Student: The target is a YdhG-like domain-containing protein from a Flavobacteriales bacterium: MDNRAIIFQDLKSILSKYADQLAESGNNETTYHLHGTIPARVGKTDYAGIYFASAVIRTKFVALHFFPIYTHVAEFDAIDAIDANLRKCLKGKSCFHIKKDNKDLYKEIKNLLDLGLKVYRQEGWI

The starting nanobody is: QVQLQESGGGLVQAGGSLRLSCAAAGRIDDDYAMGWFRQAPGKEREFVGTMFIAVDLTYYADSVKGRFIISRDNAKNTVYLQMNSLKPEDTAVYYCAAGPFWKLLTGEADYWGQGTQVTVSS

Modelled complex:
């Protein structure tokens, strides 16, 4: 069994528990996306829902994309916003490269998603 | 540094189709999007659509939704804008843009192409 397939299924299981508050899309064997559910204006454009997060299988890892880092910079620059094991997986600004099925890492991912959901709710995007 | 080159503009009759290409040279970060904006004479530049490259996630302006489709070539740093059911109101200079996805959603970008003219005749 491909380790990335196991990791992807674990991440999808975690993310899908937020589907009662977020909208799903791109749900298949290699991708899973979550979006906000309330139309929001960003700049001069209205969007049906603001992108939230994804799990995507890549060649050497599973990517966890987490958009609230972009939309709420101050909240996610705080030293305790992203736990230490998850922070080590961060590549670029908002993409985490997940290479191991690790319970501590998955707990840290849940904490991150909870914080993201909190800030999206404060914005009125869910 | 990213350099963007559009191609595929031209003259087309109303109801017709046209496909624009935007090739990117340089490194694209995982957080980058590529997208399209347009500017008609005497009007502000307006958002057309964008793709978050890492996950192929697309967003469109309401005025083009259902008629325009953004896609990309998986082997290349190239995005396409397939424009169907064209109207005279779609006449504009079309610009490719690249930058962080959030920035493109706000109407800004780190990099811009030179633009390509699309003219839709009645």
């Amino acid at each position: 069994m491909d380790n990335r397939a196991i990791i992807f299924q674990d991440l999808k299981s975690i993310l899908s528990k937020y589907a009662d508050q977020l909208a799903e899309s791109g749900n298949n064997e290699t991708t899973y996306h979550l979006h906000g559910t309330i139309p929001a204006r960003v700049g001069k454009t209205d969007y049906a829902g603001i992108y939230f997060a994804s799990a995507v299988i890549r060649t050497k890892f599973v990517a966890l994309h987490f958009f609230p880092i972009y939309t709420h910079v101050a909240e996610f620059d705080a030293i305790d916003a992203i736990d230490a094991n998850l922070r080590k997986c961060l590549k670029g600004k908002s993409c985490f490269h997940i290479k191991k099925d690790n319970k501590d890492l998955y707990k840290e991912i849940k904490n991150l998603l909870d914080l993201g959901l909190k800030v999206y709710r404060q914005e009125g995007w869910i | 540094q990213v350099q963007l080159q559009e191609s595929g503009g031209g003259l087309v009759q109303a109801g017709g189709s046209l496909r624009l290409s935007c090739a990117a040279a340089g490194r694209i970060d995982d957080d980058y999007a590529m997208g399209w904006f347009r500017q008609a004479p005497g009007k502000e530049r307006e958002f057309v659509g964008t793709m978050f490259i890492a996950v192929d996630l697309t967003y469109y302006a309401d005025s083009v939704k259902g008629r325009f489709i953004i896609s990309r070539d998986n082997a290349k740093n190239t995005v396409y804008l397939q424009m169907n059911s064209l109207k005279p109101e779609d006449t504009a200079v079309y610009y490719c843009a690249a930058g962080p996805f959030w920035k493109l959603l706000t109407g800004e970008a780190d990099y811009w192409g030179q633009g390509t003219q699309v003219t839709v005749s009645s």

Tutor: All structures and outcomes here are computed predictions, with no experimental check.

Student: Numbering each chain sequentially, the first mutant combines Y59→F in CDR2 and L105→D in CDR3. Y59 hydrogen-bonds to the target's H35 and the backbone of G49 and Y51, and rests against Y47 and Y51. L105 lies against target Y47 and F67, and its backbone bonds to Y47. Does the pair sacrifice predicted binding strength?

Tutor: Yes, a great deal, and no reliable complex is predicted. Phenylalanine lacks the hydrogen-bonding hydroxyl, while aspartate brings a charge to an aromatic patch. Either could be responsible.

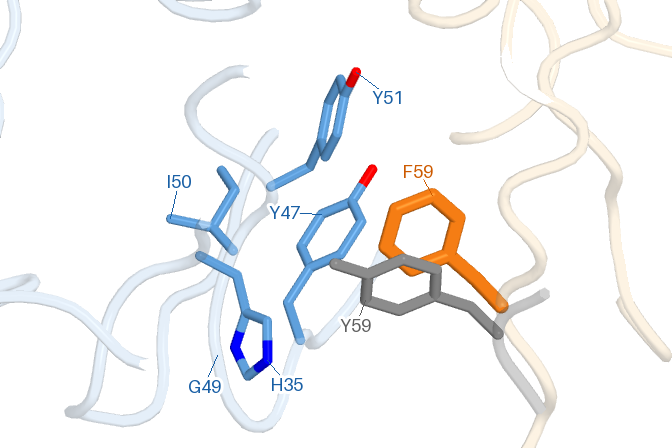
The Y59→F site with target H35, Y47, G49, I50 and Y51, showing the old side chain in gray, the new one in orange and target residues in blue. The close-ups each come from a single predicted structure, whose polar contacts are dashed; the description keeps to bonds found in a majority of the models.

Student: In CDR3, W102 touches the target's V42, F67, Y70 and T71. What is the verdict on W102→H: tighter, looser or the same?

Tutor: Much looser, by prediction, and the binder cannot be placed with confidence. Histidine is probably too small and polar to cover that largely hydrophobic surface.

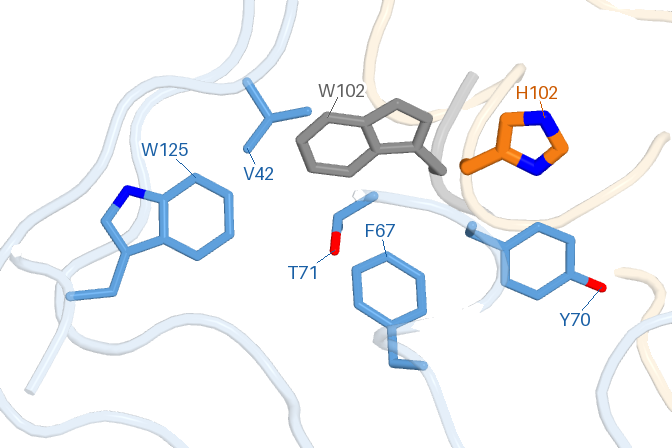
The W102→H site with target V42, F67, Y70, T71 and W125.

Student: Nearby, the binder's L104 has no consistent contact with the target. How does L104→I compare with the starting design?

Tutor: It probably outperforms it, and becomes the best design so far. I104 only grazes target Y47, so the contacts do little to explain the gain.

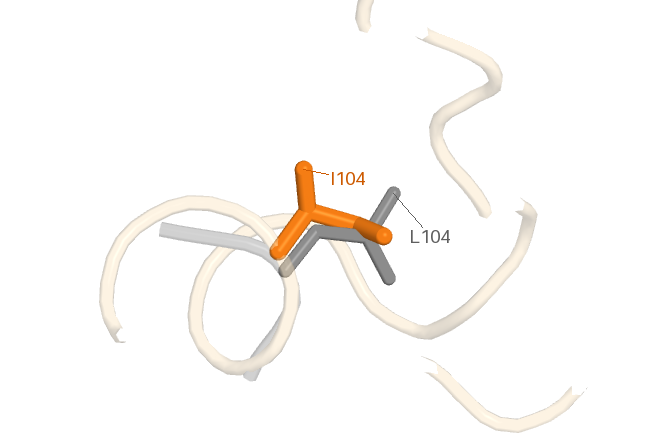
The binder's L104→I site.

Student: Neither G99 nor G107 in CDR3 keeps in contact with the target. Does combining G99→I and G107→R cost predicted strength?

Tutor: No, predicted strength improves greatly, and both are carried forward. R107 rests on target T45, while I99 still has no regular partner. The binder also shifts. In CDR1, D30 now touches target C95 and hydrogen-bonds to H97, and D31 reaches target G92. In the framework, E44 gives up a salt bridge to target K44, and F47 leaves target T45 and Y47. Replacing two flexible glycines may settle the loop into a better shape, but neither mutation can be credited separately.

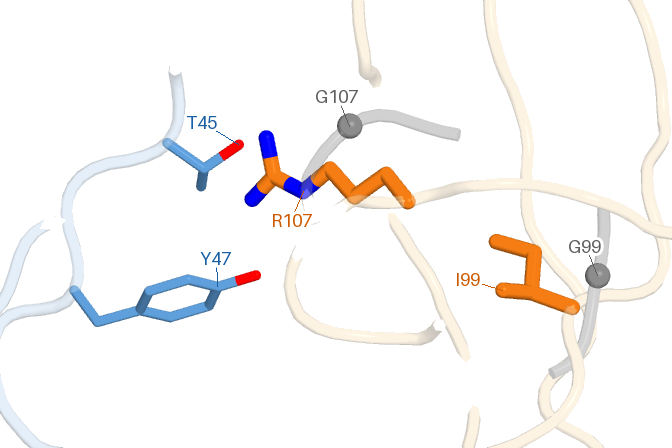
The G99→I and G107→R sites with target T45 and Y47.

Student: D56 in CDR2 forms a salt bridge with the target's R58. Is D56→G expected to bind tighter, looser or the same?

Tutor: Far looser in the prediction, which finds no convincing bound arrangement. Glycine removes the charge that pairs with R58 and may also make the loop more flexible.

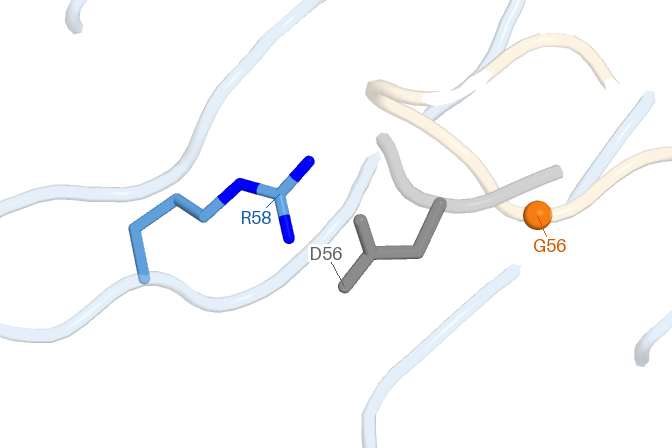
The D56→G site with target R58.

Student: The binder's Y59 now touches and hydrogen-bonds to target H35, and its W102 lies against target Y70 and K93. How does Y59→N with W102→F measure up to the best design so far?

Tutor: It probably underperforms. N59 makes no lasting contact, and F102 only brushes Y70. The binder's D30 also loses target C95, and its D31 stops packing against Y70. Both replacements may be too short for their sites, though this mutant cannot separate their effects.

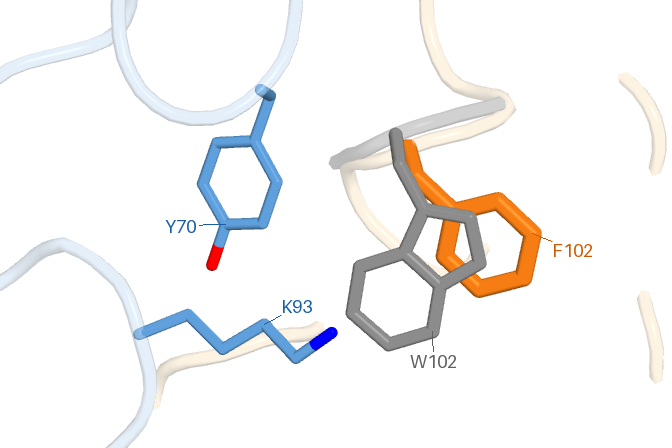
The W102→F site with target Y70 and K93.

Student: Does Y59→H, changing only that partner of target H35, sacrifice predicted strength?

Tutor: Yes, predicted binding weakens. H59 makes just a glancing contact with H35, without the hydrogen bond. Histidine is aromatic and can form such bonds, but it probably lacks tyrosine's reach.

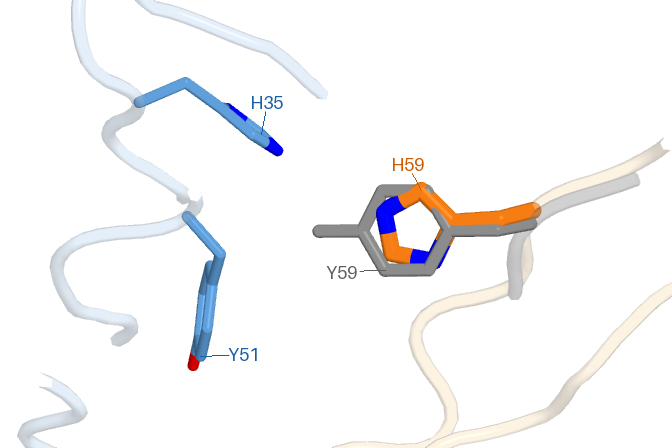
The Y59→H site with target H35 and Y51.

Student: And Y59→N on its own, at the same contact with H35: tighter, looser or the same?

Tutor: Looser, as modelled. N59 has no stable hold on the target, and the binder's D31 again loses its packing against target Y70. This mutation therefore does harm even without W102→F. As with histidine, a polar group on a shorter side chain seems insufficient.

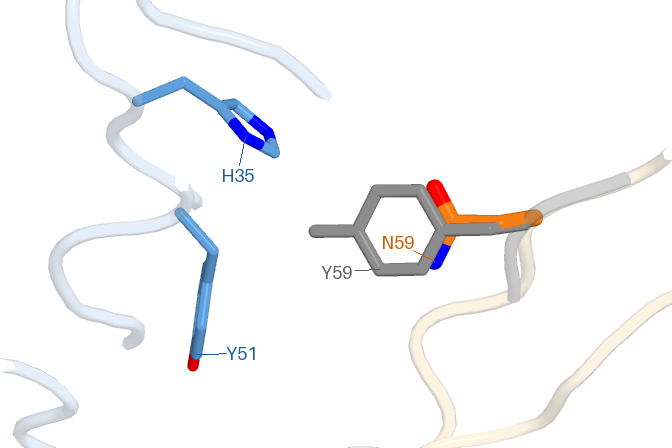
The Y59→N site with target H35 and Y51.

Student: F101 in CDR3 sits against the target's H65, F67 and Y70. How do you rate F101→L against the best design so far?

Tutor: It probably does better, and L101 is kept from here on. Leucine retains only the contact with Y70, so added contact is not the explanation. Perhaps a smaller side chain fits more easily among those rings and lets the neighboring residues settle.

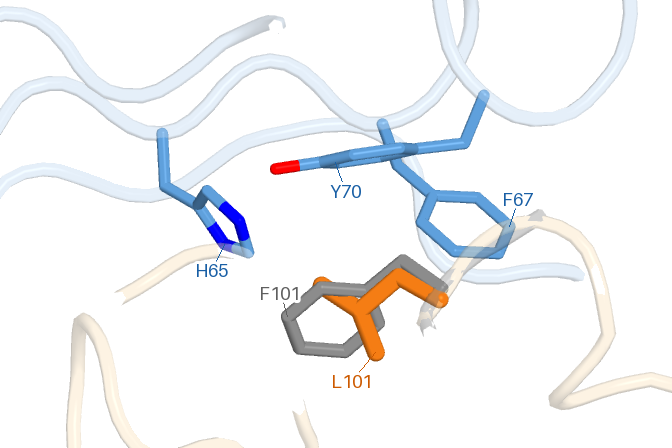
The F101→L site with target H65, F67 and Y70.

Student: The binder's Y59 still bonds to target H35, and its R107 leans on target T45. Does Y59→N with R107→N give up predicted strength?

Tutor: Yes, binding is expected to weaken. N59 loses H35, R107's replacement hardly reaches T45, and the hydrogen bond from binder D30 to target H97 disappears. Since Y59→N is unfavorable alone, the cost of R107→N, if any, is unclear.

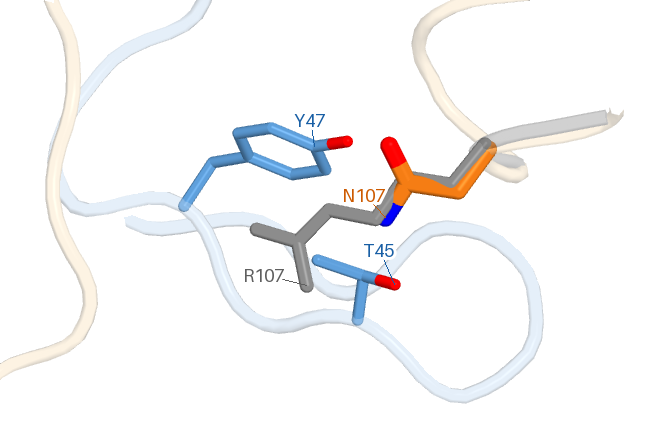
The R107→N site with target T45 and Y47.

Student: In CDR1, D30 touches target C95 and hydrogen-bonds to H97. Its neighbor D31 fits against target Y70, G92 and K93, bonding to Y70 and the K93 backbone. What is the verdict on D30→K with D31→A?

Tutor: Predicted binding is much looser, with no trustworthy placement of the binder. One mutation reverses a charge and the other removes a carboxylate, which probably dismantles the hydrogen bonds on this side. Losing two negative charges may also be unfavorable near the target's R58 and K93.

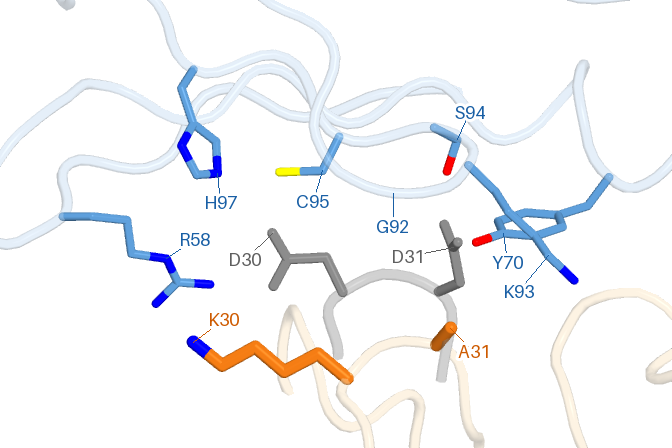
The D30→K and D31→A sites with target R58, Y70, G92, K93, S94, C95 and H97.

Student: Suppose binder D31 stays and only D30, the partner of target C95 and H97, changes. How does D30→W compare with the best design so far?

Tutor: It probably falls far short. W30 finds no steady partner, and D31 loses target G92 and K93, including the backbone hydrogen bond. New contacts from binder F47, L101 and L105 to target T45, F67 and T71, respectively, do not compensate. The small, charged aspartate likely helps hold its neighbor in place too.

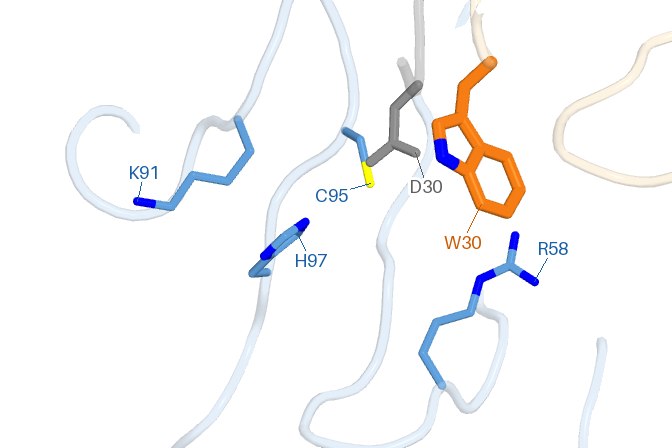
The D30→W site with target R58, K91, C95 and H97.

Student: The binder's R107 rests on target T45. Does R107→K sacrifice predicted strength?

Tutor: No, predicted strength is about preserved, though the best design so far keeps arginine. K107 trades the T45 contact for a hydrogen bond to target Y47. Both side chains are long and positive, and each seems able to find a partner here.

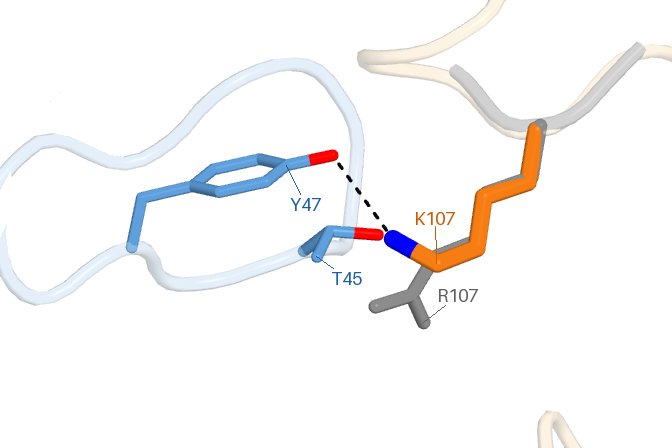
The R107→K site with target T45 and Y47.

Student: T106 in CDR3 only skims the target's V42 and Y47. Is T106→F predicted to be tighter, looser or the same?

Tutor: About the same in the prediction, so threonine stays. F106 does lie against target V42 and G43, but that contact may be too peripheral to add much.

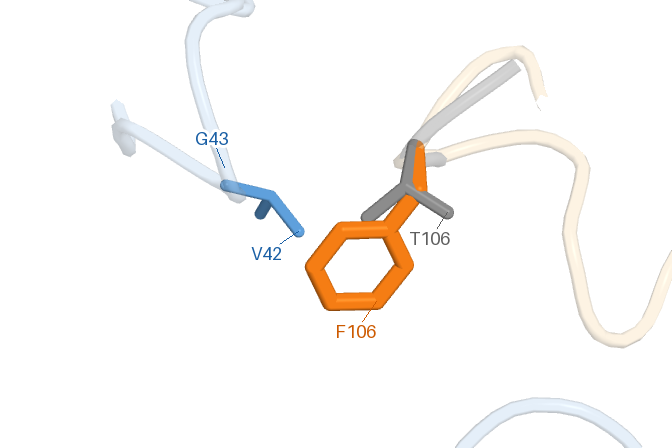
The T106→F site with target V42 and G43.

Student: The binder's L105 now nestles among target V42, Y47, I50 and F67, with its backbone hydrogen-bonded to Y47. How does L105→F fare against the best design so far?

Tutor: It probably does worse. F105 keeps those neighbors and adds target T71, while binder L101 gains target F67 and binder R107 bonds to target T45. However, the backbone bond to Y47 is gone. The larger ring may push the loop out of position for that bond, at a cost the extra contacts do not repay.

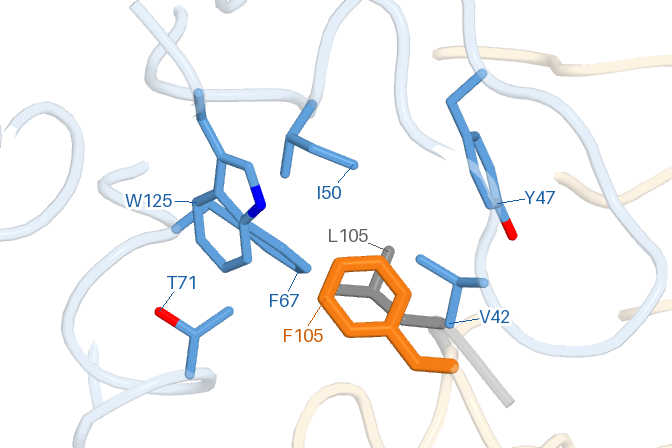
The L105→F site with target V42, Y47, I50, F67, T71 and W125.

Student: A54 in CDR2 touches target H65 and C95, and its backbone bonds to target R58. Does A54→V, together with L105→I in the pocket you just discussed, cost predicted strength?

Tutor: Yes, the predicted loss is large. V54 touches target Y51 and H65 but loses C95 and the R58 bond, and I105 keeps only target V42. Binder L57 gains target H35, while D30 loses both its partners and D31 stops packing against target Y70. Both new side chains branch close to the backbone and may fit these sites poorly, but their effects cannot be separated.

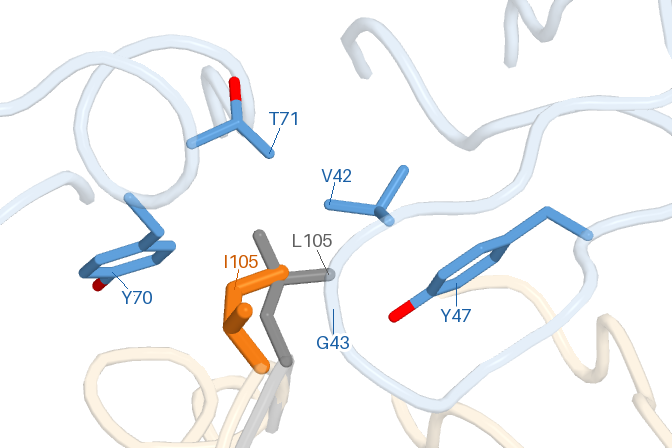
The L105→I site, with the old binder laid onto the new pose, beside target V42, G43, Y47, Y70 and T71.

Student: F52 in CDR2 contacts target Y51 and F67, and the binder's I104 now also meets F67. What is the verdict on F52→S with I104→E?

Tutor: Far looser by prediction, and no dependable complex emerges. Serine removes an aromatic surface, and glutamate puts a charge beside F67. Either could spoil the hydrophobic packing there.

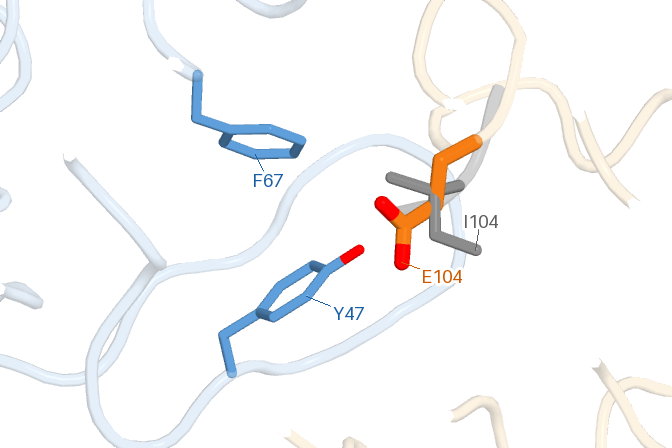
The I104→E site with target Y47 and F67.

Student: Which design comes out best overall?

Tutor: The one carrying G99→I, F101→L, L104→I and G107→R. It is predicted to bind far better than the starting nanobody, with a confidently modelled interface: QVQLQESGGGLVQAGGSLRLSCAAAGRIDDDYAMGWFRQAPGKEREFVGTMFIAVDLTYYADSVKGRFIISRDNAKNTVYLQMNSLKPEDTAVYYCAAIPLWKILTREADYWGQGTQVTVSS

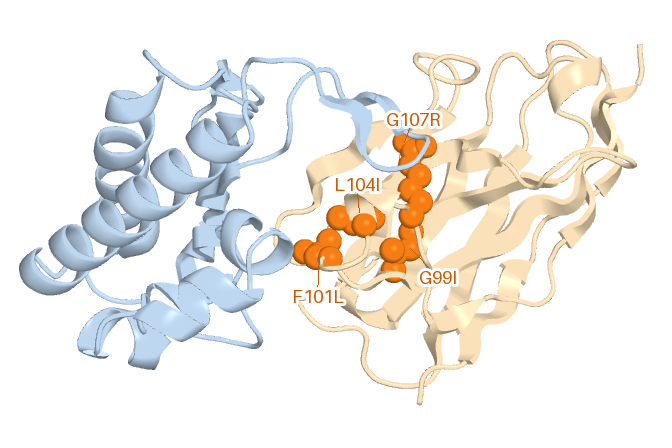
The whole final complex, with the target in pale blue, the binder in pale orange and the side chains that differ from the start as orange spheres.

Student: What does this target want from a binder?

Tutor: The predictions favor hydrophobic side chains of the appropriate size over the target's Y47, Y51, F67 and Y70. The binder supplies them through F52, L101, W102, I104 and L105. Leucine does better than phenylalanine at both 101 and 105, and isoleucine better than leucine at 104, while 102 favors the large tryptophan over histidine.

Around that patch, they favor precisely placed polar groups. Binder aspartates at 30 and 31 bond to target H97, Y70 and the K93 backbone, an aspartate at 56 pairs with target R58, and a tyrosine at 59 reaches target H35. Backbone hydrogen bonds from binder A54 and L105 also appear worth preserving. There is more freedom at binder position 106, which accepts threonine or phenylalanine, and at 107, which accepts arginine or lysine.

The predictions argue against removing those aspartates or shortening Y59. Less certainly, because the mutations come in pairs, they also disfavor charges at binder positions 104 and 105, a small polar residue at 52, and branching near the backbone at 54 and 105. Above all, they favor a close fit that keeps the hydrogen bonds over bulk that merely adds contacts.